The target is phage regulatory protein CII (CP76) from Rhodanobacteraceae, or possibly one domain of it.

Target sequence: MNVVDAAHATVHDYPGGAETLALRLGLQAGILRHKVNPTYDRNHLTLAEADRLMGITGDVRILHALAASHGFALTPLDQVAQQKEDDVTALVLELVERSGGLAGTVRESLADGVITHSESKDTSHAGHLVQDIVVRLVAAIARKVRRQ

Starting minibinder: DFSFLRSFIRLLKYVARILRKIMRYLREIIQDPDSSEEEKKEALEILRAIQEGFFDNEDFQEVLRQ

Structure prediction before any mutation:
Amino acid sequence: MNVVDAAHATVHDYPGGAETLALRLGLQAGILRHKVNPTYDRNHLTLAEADRLMGITGDVRILHALAASHGFALTPLDQVAQQKEDDVTALVLELVERSGGLAGTVRESLADGVITHSESKDTSHAGHLVQDIVVRLVAAIARKVRRQ
Amino acid sequence: DFSFLRSFIRLLKYVARILRKIMRYLREIIQDPDSSEEEKKEALEILRAIQEGFFDNEDFQEVLRQ
Repeated sequence: MNVVDAAHATVHDYPGGAETLALRLGLQAGILRHKVNPTYDRNHLTLAEADRLMGITGDVRILHALAASHGFALTPLDQVAQQKEDDVTALVLELVERSGGLAGTVRESLADGVITHSESKDTSHAGHLVQDIVVRLVAAIARKVRRQ
Repeated sequence: DFSFLRSFIRLLKYVARILRKIMRYLREIIQDPDSSEEEKKEALEILRAIQEGFFDNEDFQEVLRQ
């Protein structure tokens, strides 16, 4: 899902839709619909409007889409904070497993020389899993070193 | 197109660097006389898992050649 599709879905899925959200953004509903319409290129969401849209709705698909388009994954801060300082062993083993999954999907795409839509989704998902575990592992290692 | 896969290949190369640093740390645990036998045993198990699961894995070897 790209950023524009994520913005469209955010507005469409919210109860009351563009009519409700436009009032809170200080926009006319028609203008908001155009700003999030993938086929309409005359109006665009500003960064501040996208940020506020996510704050109002609690729907952060825009943020995930933006991160994914730049090769990054997101982990909620409360999930990181709530995770107990886990066994570094378990995190390392998970990193190896998730990395194996990513390597497999990349190798398959390289082997046939064509990236299908399904292969792109599988690789992006596998990549997200690797990025998530790297963040968790680096934090856990840094904390363990400091205890000494 | 190709840049899509390149970013994930770069991520796997970064993971390899992290795992090499972890392996050095685990070897230090094994060599430290203050480490318990349980700590040394766990470190050896993790070292083997990294070597077998990542560096010996043919998928990684092929991807990292790119």

Every structure and every change in binding here is computed, not measured.

## Round 1: Asp1 and Leu12

Problem: The binder's N-terminal Asp1 grazes the target's Ile115, and Leu12 in helix 1 packs against target Ser99, Leu102 and Ala103. Would I regret ordering Asp1 to Glu with Leu12 to Met?

Solution: Probably; predicted binding gets far worse, so the starting design remains the running best. Glu1 has no lasting contact and Met12 loses Ala103, although the binder gains contacts elsewhere. Flexible methionine may fit this patch less snugly than branched leucine, but either substitution could be responsible.

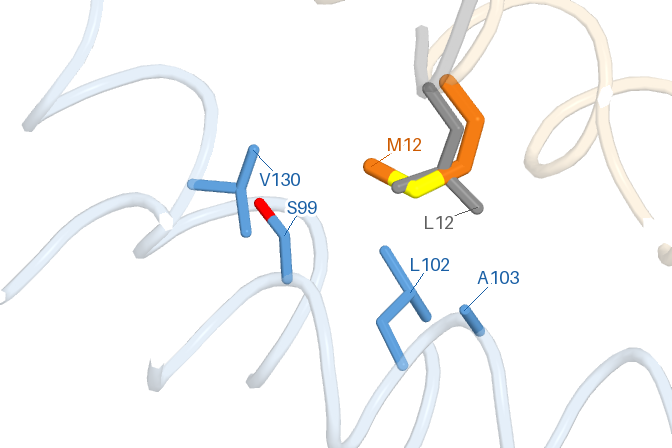
Leu12 to Met beside target Ser99, Leu102, Ala103 and Val130, with the old side chain gray, the new one orange and the target blue. These views use one predicted model apiece and draw its polar contacts as dashes; the description keeps to bonds found in a majority of the models.

## Round 2: Val15 and Asp59

Problem: Binder Val15, in helix 1, rests on target Leu95. Asp59, in helix 3, meets target Ala103 and Gly104 and forms a salt bridge with Arg107. Would Val15 to Leu with Asp59 to Glu tighten or loosen the grip?

Solution: Loosen it sharply, the prediction says, and both are dropped. The modelled pose is too uncertain to read contacts from. Both side chains grow, so crowding at either site is possible.

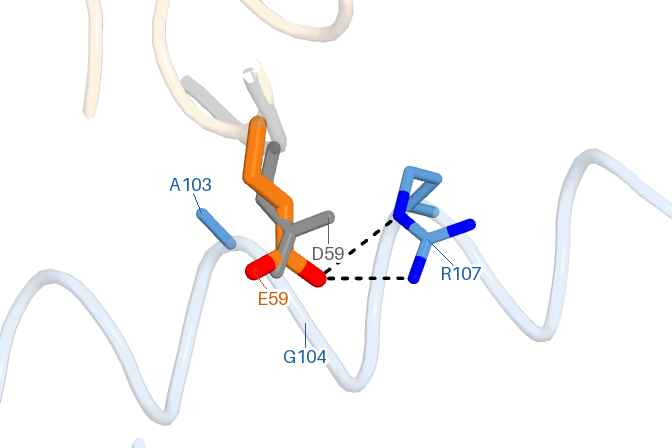
Asp59 to Glu, with target Ala103, Gly104 and Arg107.

## Round 3: Ile18 and Arg27

Problem: In binder helix 1, Ile18 brushes target Val134 and Arg27 has no stable target contact. Consider Ile18 to Leu with Arg27 to Glu. Does the pair raise, lower or preserve binding?

Solution: It raises predicted binding, and both enter the running best. Leu18 lightly touches target Leu95, Leu137 and Val138, while Glu27 stays out of contact. Leucine may suit this hydrophobic patch and the helix better, or the charge reversal may help indirectly; the credit cannot be divided.

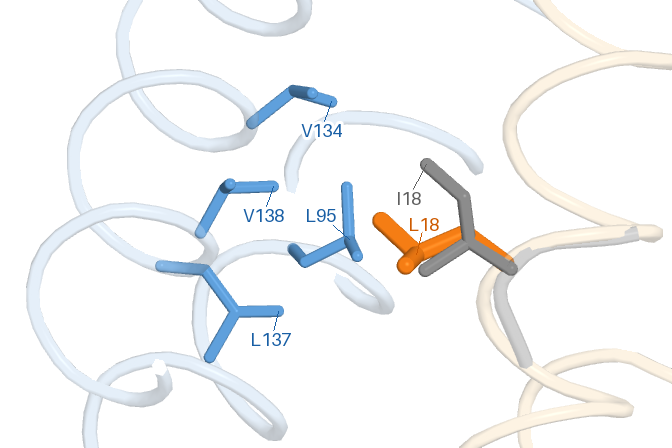
Ile18 to Leu near target Leu95, Val134, Leu137 and Val138, with the old binder laid onto the new pose.

## Round 4: Gln66

Problem: The binder's C-terminal Gln66 lies against target Leu110. Verdict on Gln66 to His?

Solution: Neutral in the prediction, so Gln66 stays. Histidine also lies against Leu110, suggesting that either polar side chain can cover this edge.

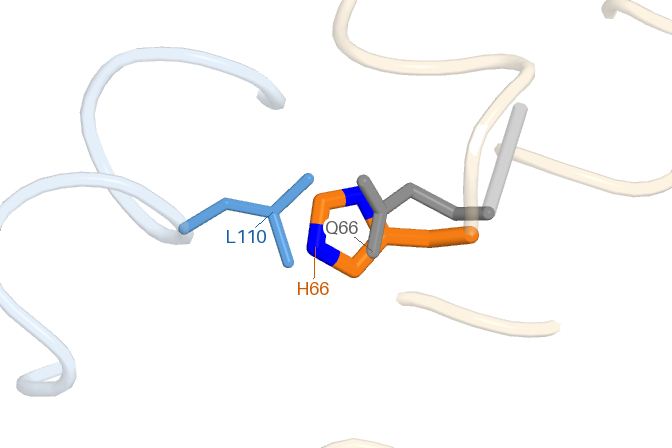
Gln66 to His, with target Leu110.

## Round 5: Val15 and Glu42

Problem: Binder Val15 contacts target Leu95, and Glu42 in helix 2 hydrogen-bonds to target Thr89. How would Val15 to Ala with Glu42 to Tyr change engagement?

Solution: Predicted engagement is about unchanged, and neither is kept. Ala15 only skims Leu95 and Ser99, and Tyr42 gives up the hydrogen bond. Binder Leu18 settles against target Leu137, which may offset those losses.

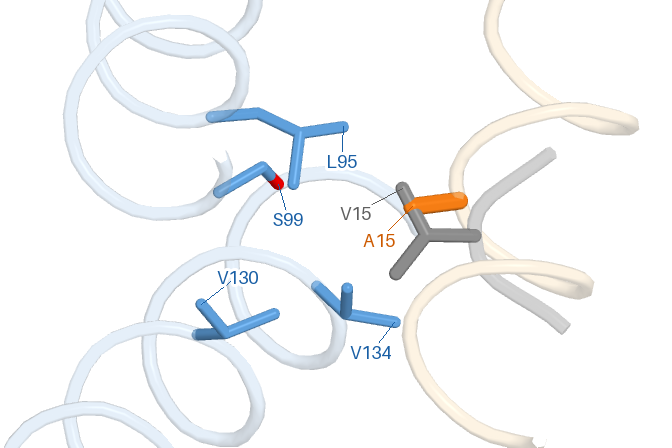
Val15 to Ala, with target Leu95, Ser99, Val130 and Val134.

## Round 6: Phe8 and Leu11

Problem: In binder helix 1, Phe8 packs against target Leu102, Thr123, Ser124 and Gly127, and Leu11 against Leu102, Val130 and Gln131. Would I regret ordering Phe8 to Trp with Leu11 to Met?

Solution: Not really; predicted binding holds, and the running best stands. Trp8 keeps the old ring's partners and adds target His128, while Met11 loses Leu102. The small serine and glycine probably leave room for a broad ring.

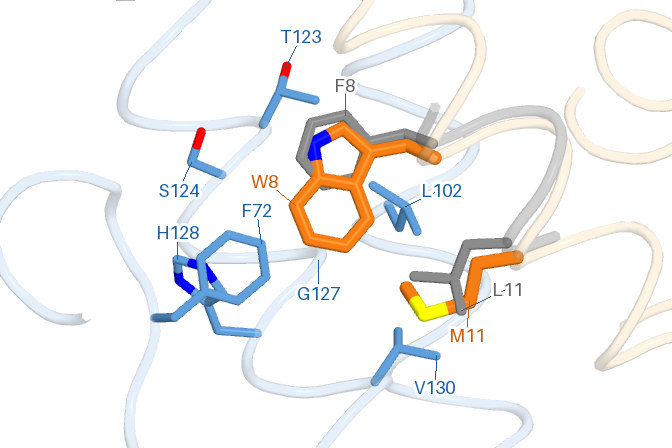
Phe8 to Trp and Leu11 to Met, with target Phe72, Leu102, Thr123, Ser124, Gly127, His128 and Val130.

## Round 7: Val15 and Gly53

Problem: Binder Val15 sits on target Leu95, and Gly53 in helix 2 just reaches target Val96. Would Val15 to Ile with Gly53 to Ile tighten or loosen the grip?

Solution: Loosen it greatly in the model, so both are discarded. Ile15 adds target Val130 and Ile53 presses on Val96, but binder Leu11 loses target Gln131. The added bulk may wedge the helices apart, though either site could be to blame.

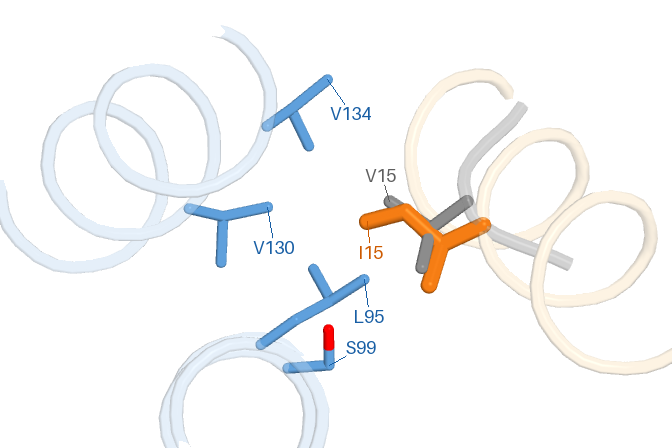
Val15 to Ile, with target Leu95, Ser99, Val130 and Val134.

## Round 8: Glu42

Problem: Binder Glu42 makes its hydrogen bond with target Thr89. Consider Glu42 to Met. Does it raise, lower or preserve binding?

Solution: It preserves predicted binding and is not adopted. Met42 merely brushes Thr89. The bond seems to be worth little, perhaps because water can satisfy the same groups.

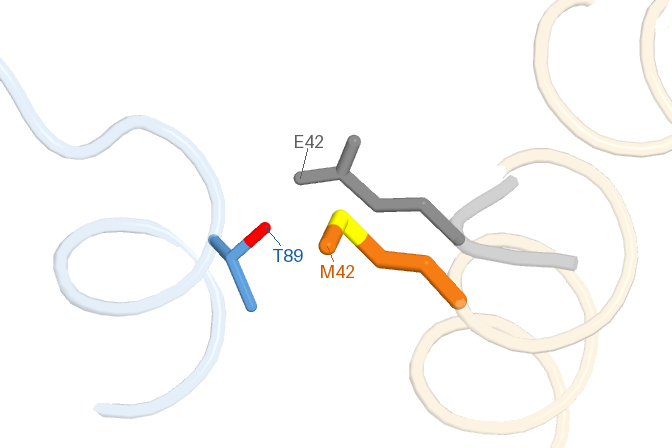
Glu42 to Met, with target Thr89.

## Round 9: Phe60

Problem: Phe60, in binder helix 3, covers target Ser99, Gly100 and Ala103. Verdict on Phe60 to Ile?

Solution: Beneficial in the prediction, and Ile60 joins the running best. It touches the same residues, while binder Ile9 loses target Val106, so contacts alone do not explain the gain. A compact aliphatic side chain may sit more comfortably than a ring against these small residues.

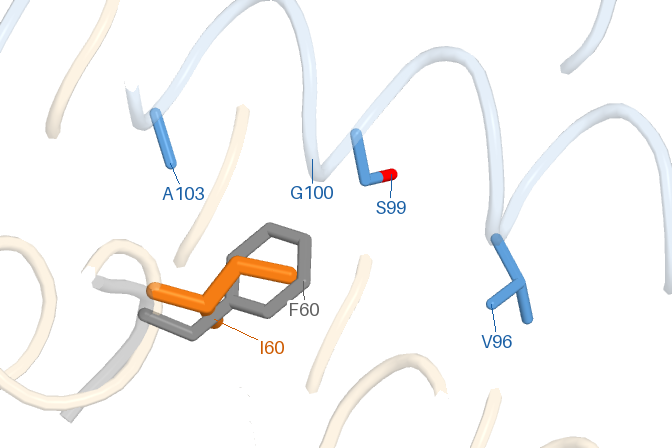
Phe60 to Ile, with target Val96, Ser99, Gly100 and Ala103.

## Round 10: Phe4 and Phe54

Problem: Binder Phe4, in helix 1, packs against target Ser120 and Thr123, and Phe54, in helix 2, against Val96 and Ser99. How would Phe4 to Leu with Phe54 to Asn change engagement?

Solution: Predicted engagement weakens greatly, and both rings stay. Leu4 only grazes Ser120 and Ser124, and Asn54 hardly reaches Val96. New contacts elsewhere apparently cannot replace the lost aromatic surface, though each ring's share is unknown.

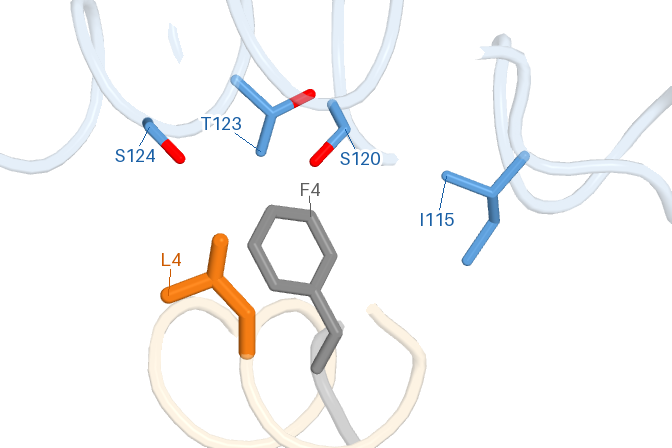
Phe4 to Leu, with target Ile115, Ser120, Thr123 and Ser124.

## Round 11: Asp1 and Glu58

Problem: Binder Asp1 grazes target Ile115, and Glu58 in helix 3 has no regular partner on the target. Would I regret ordering Asp1 to Ser with Glu58 to Pro?

Solution: Not really; predicted binding is similar, and neither is carried forward. Ser1 still grazes Ile115 and Pro58 stays clear. Proline may be tolerated because it falls near the start of its helix.

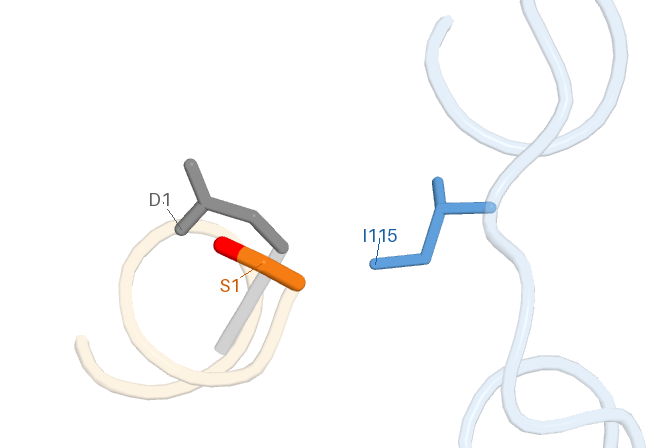
Asp1 to Ser, with target Ile115.

## Round 12: Leu12 and Glu58

Problem: Binder Leu12 spans target Ser99, Leu102 and Ala103, while Glu58 makes no steady contact. Would Leu12 to Ala with Glu58 to Tyr tighten or loosen the grip?

Solution: Loosen it, by the prediction, so the pair is rejected. Ala12 falls out of contact, and Tyr58 leans on target Arg107. A hollow left by the missing leucine is the likelier cause, though it is not isolated.

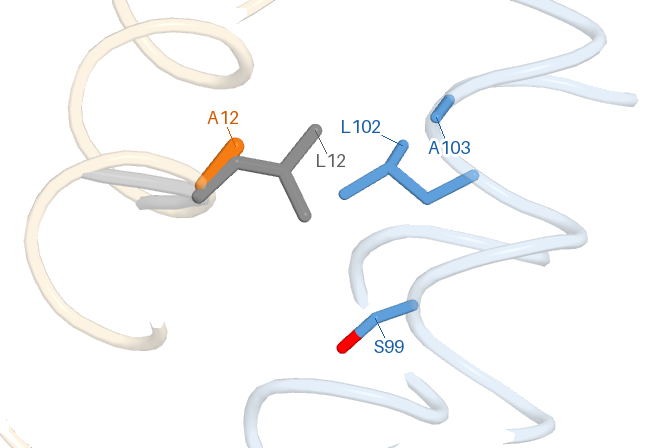
Leu12 to Ala, with target Ser99, Leu102 and Ala103.

## Round 13: Glu42

Problem: Binder Glu42 still hydrogen-bonds to target Thr89. Consider Glu42 to Asp. Does it raise, lower or preserve binding?

Solution: Predicted binding is preserved, and Glu42 stays. The shorter acid no longer holds Thr89, again suggesting that this bond is dispensable.

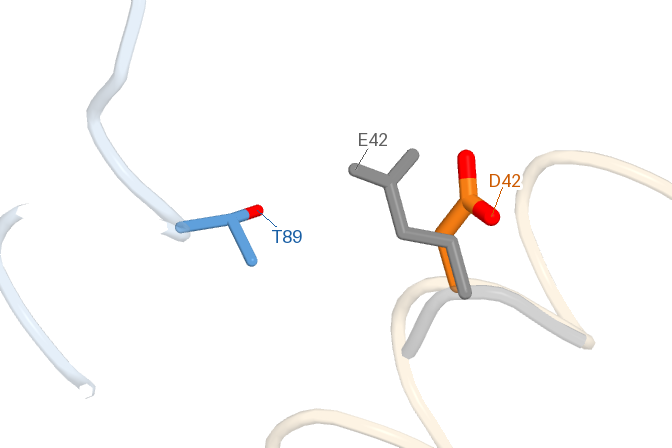
Glu42 to Asp, with target Thr89.

## Round 14: Glu37

Problem: Glu37, in binder helix 2, has no lasting target contact. Verdict on Glu37 to Gly?

Solution: Neutral as computed, and not kept. Gly37 is also off the interface. Glycine can destabilize helices, but no cost shows here.

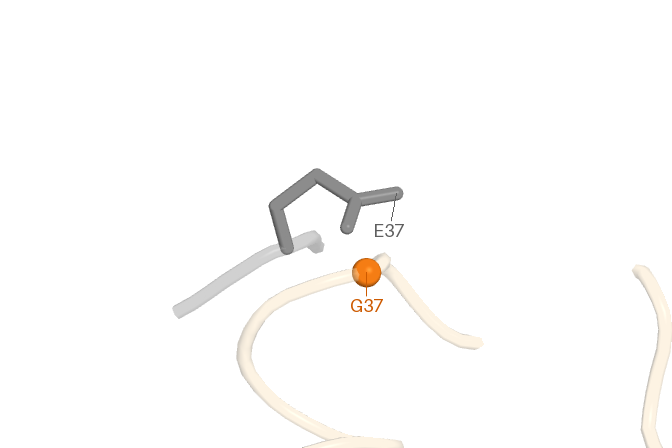
Glu37 to Gly, with no target residue close enough to draw.

## Round 15: Glu58

Problem: Binder Glu58 has no firm hold on the target. How would Glu58 to His change engagement?

Solution: It leaves predicted engagement unchanged, and the running best stands. His58 finds no partner either, so the negative charge here seems unnecessary.

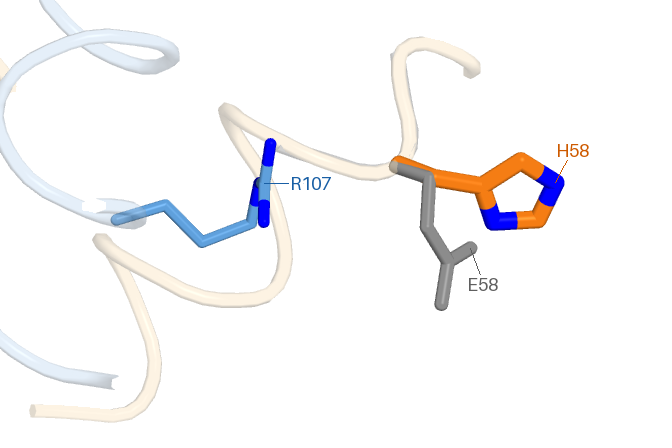
Glu58 to His, with target Arg107.

## Round 16: Glu42 and Glu45

Problem: In binder helix 2, Glu42 bonds to target Thr89 and Glu45 has no stable contact. Would I regret ordering Glu42 to Asp with Glu45 to Ile?

Solution: Not really; predicted binding is about the same, and neither is adopted. Neither new residue engages the target, so the added hydrophobic surface presumably has nothing to bury against.

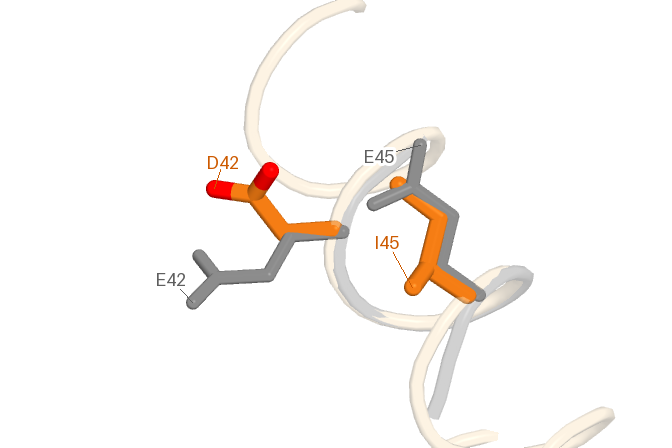
Glu42 to Asp and Glu45 to Ile, with the old binder laid onto the new pose and no target residue close enough to draw.

## Round 17: Asp59

Problem: Binder Asp59 touches target Ala103 and Gly104 and pairs with Arg107. Would Asp59 to Glu tighten or loosen the grip?

Solution: Neither, in the prediction, so Asp59 stays. Glu59 loses Ala103 but keeps the salt bridge, so either acid seems to serve. This points toward Val15 to Leu as the trouble in round 2, although the binder has since changed.

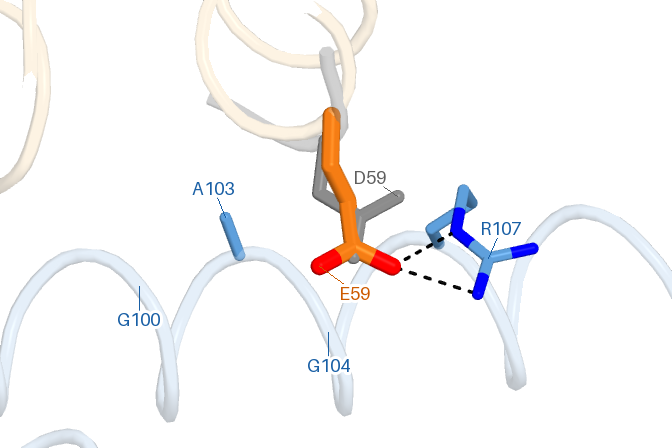
Asp59 to Glu, with target Gly100, Ala103, Gly104 and Arg107.

## Round 18: Leu5 and Leu12

Problem: In binder helix 1, Leu5 packs against target Ser109, Leu110 and Ile115, and Leu12 against Ser99, Leu102 and Ala103. Consider Leu5 to Ala with Leu12 to Val. Does the pair raise, lower or preserve binding?

Solution: It lowers predicted binding, and both leucines remain. Ala5 just brushes Leu110, and Val12 keeps only Leu102. Shorter side chains probably leave gaps at one or both sites.

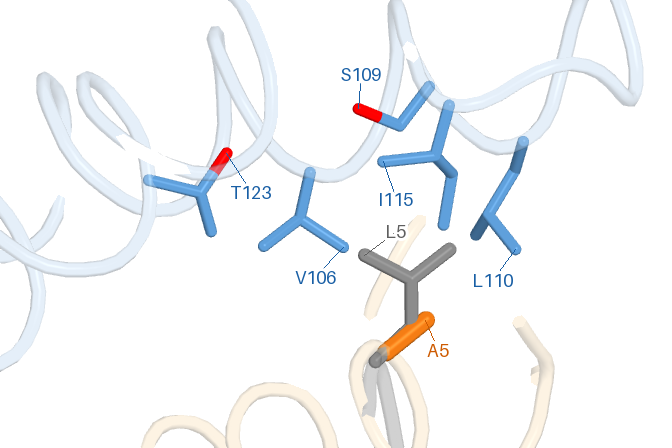
Leu5 to Ala, with target Val106, Ser109, Leu110, Ile115 and Thr123.

## Round 19: Phe8 and Leu12

Problem: Binder Phe8 covers target Leu102, Thr123, Ser124 and Gly127, next to Leu12 on Ser99, Leu102 and Ala103. Verdict on Phe8 to His with Leu12 to Ala?

Solution: Detrimental in the prediction, and both are dropped. His8 loses Ser124 and Gly127, and Ala12 loses its hold altogether. The smaller, polar ring may fit poorly, but Ala12 could explain the decline by itself.

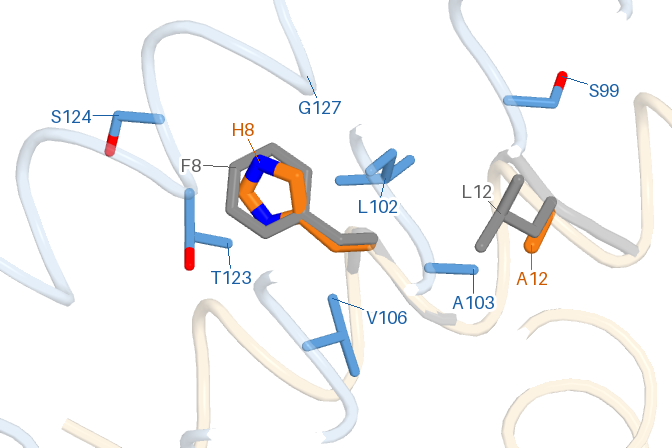
Phe8 to His and Leu12 to Ala, with target Ser99, Leu102, Ala103, Val106, Thr123, Ser124 and Gly127.

## What this target wants

The best design comes from round 9 and carries Ile18 to Leu, Arg27 to Glu and Phe60 to Ile. It has a confidently modelled interface and is predicted to bind far better than the start.

Final sequence: DFSFLRSFIRLLKYVARLLRKIMRYLEEIIQDPDSSEEEKKEALEILRAIQEGFFDNEDIQEVLRQ

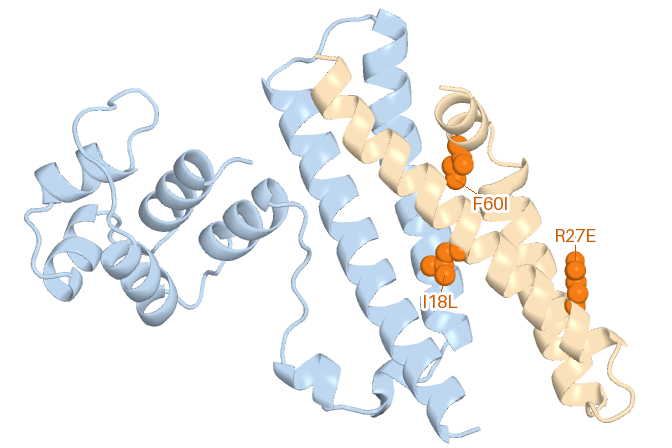
The final complex, with the target pale blue, the binder pale orange and the side chains that differ from the start as orange spheres.

The predictions favor a well-fitted hydrophobic face on binder helix 1: Phe4, Leu5, a large aromatic at position 8, and Leu12 against target Ser99, Leu102 and Ala103. Every design that replaces Leu12 fares worse, though always with a second substitution. Helix 2 adds Phe54 over target Val96 and Ser99.

On binder helix 3, they favor isoleucine over phenylalanine at position 60 and accept either acid at 59, opposite target Arg107. Leu18 and Glu27 are favored as a pair, while binder positions 37, 42, 45, 58 and 66 tolerate some variety.

On the evidence of paired substitutions, the predictions advise against shrinking the hydrophobic anchors, going larger than valine at binder position 15, or adding bulk at 53. Fit seems to matter more to this target than extra contacts.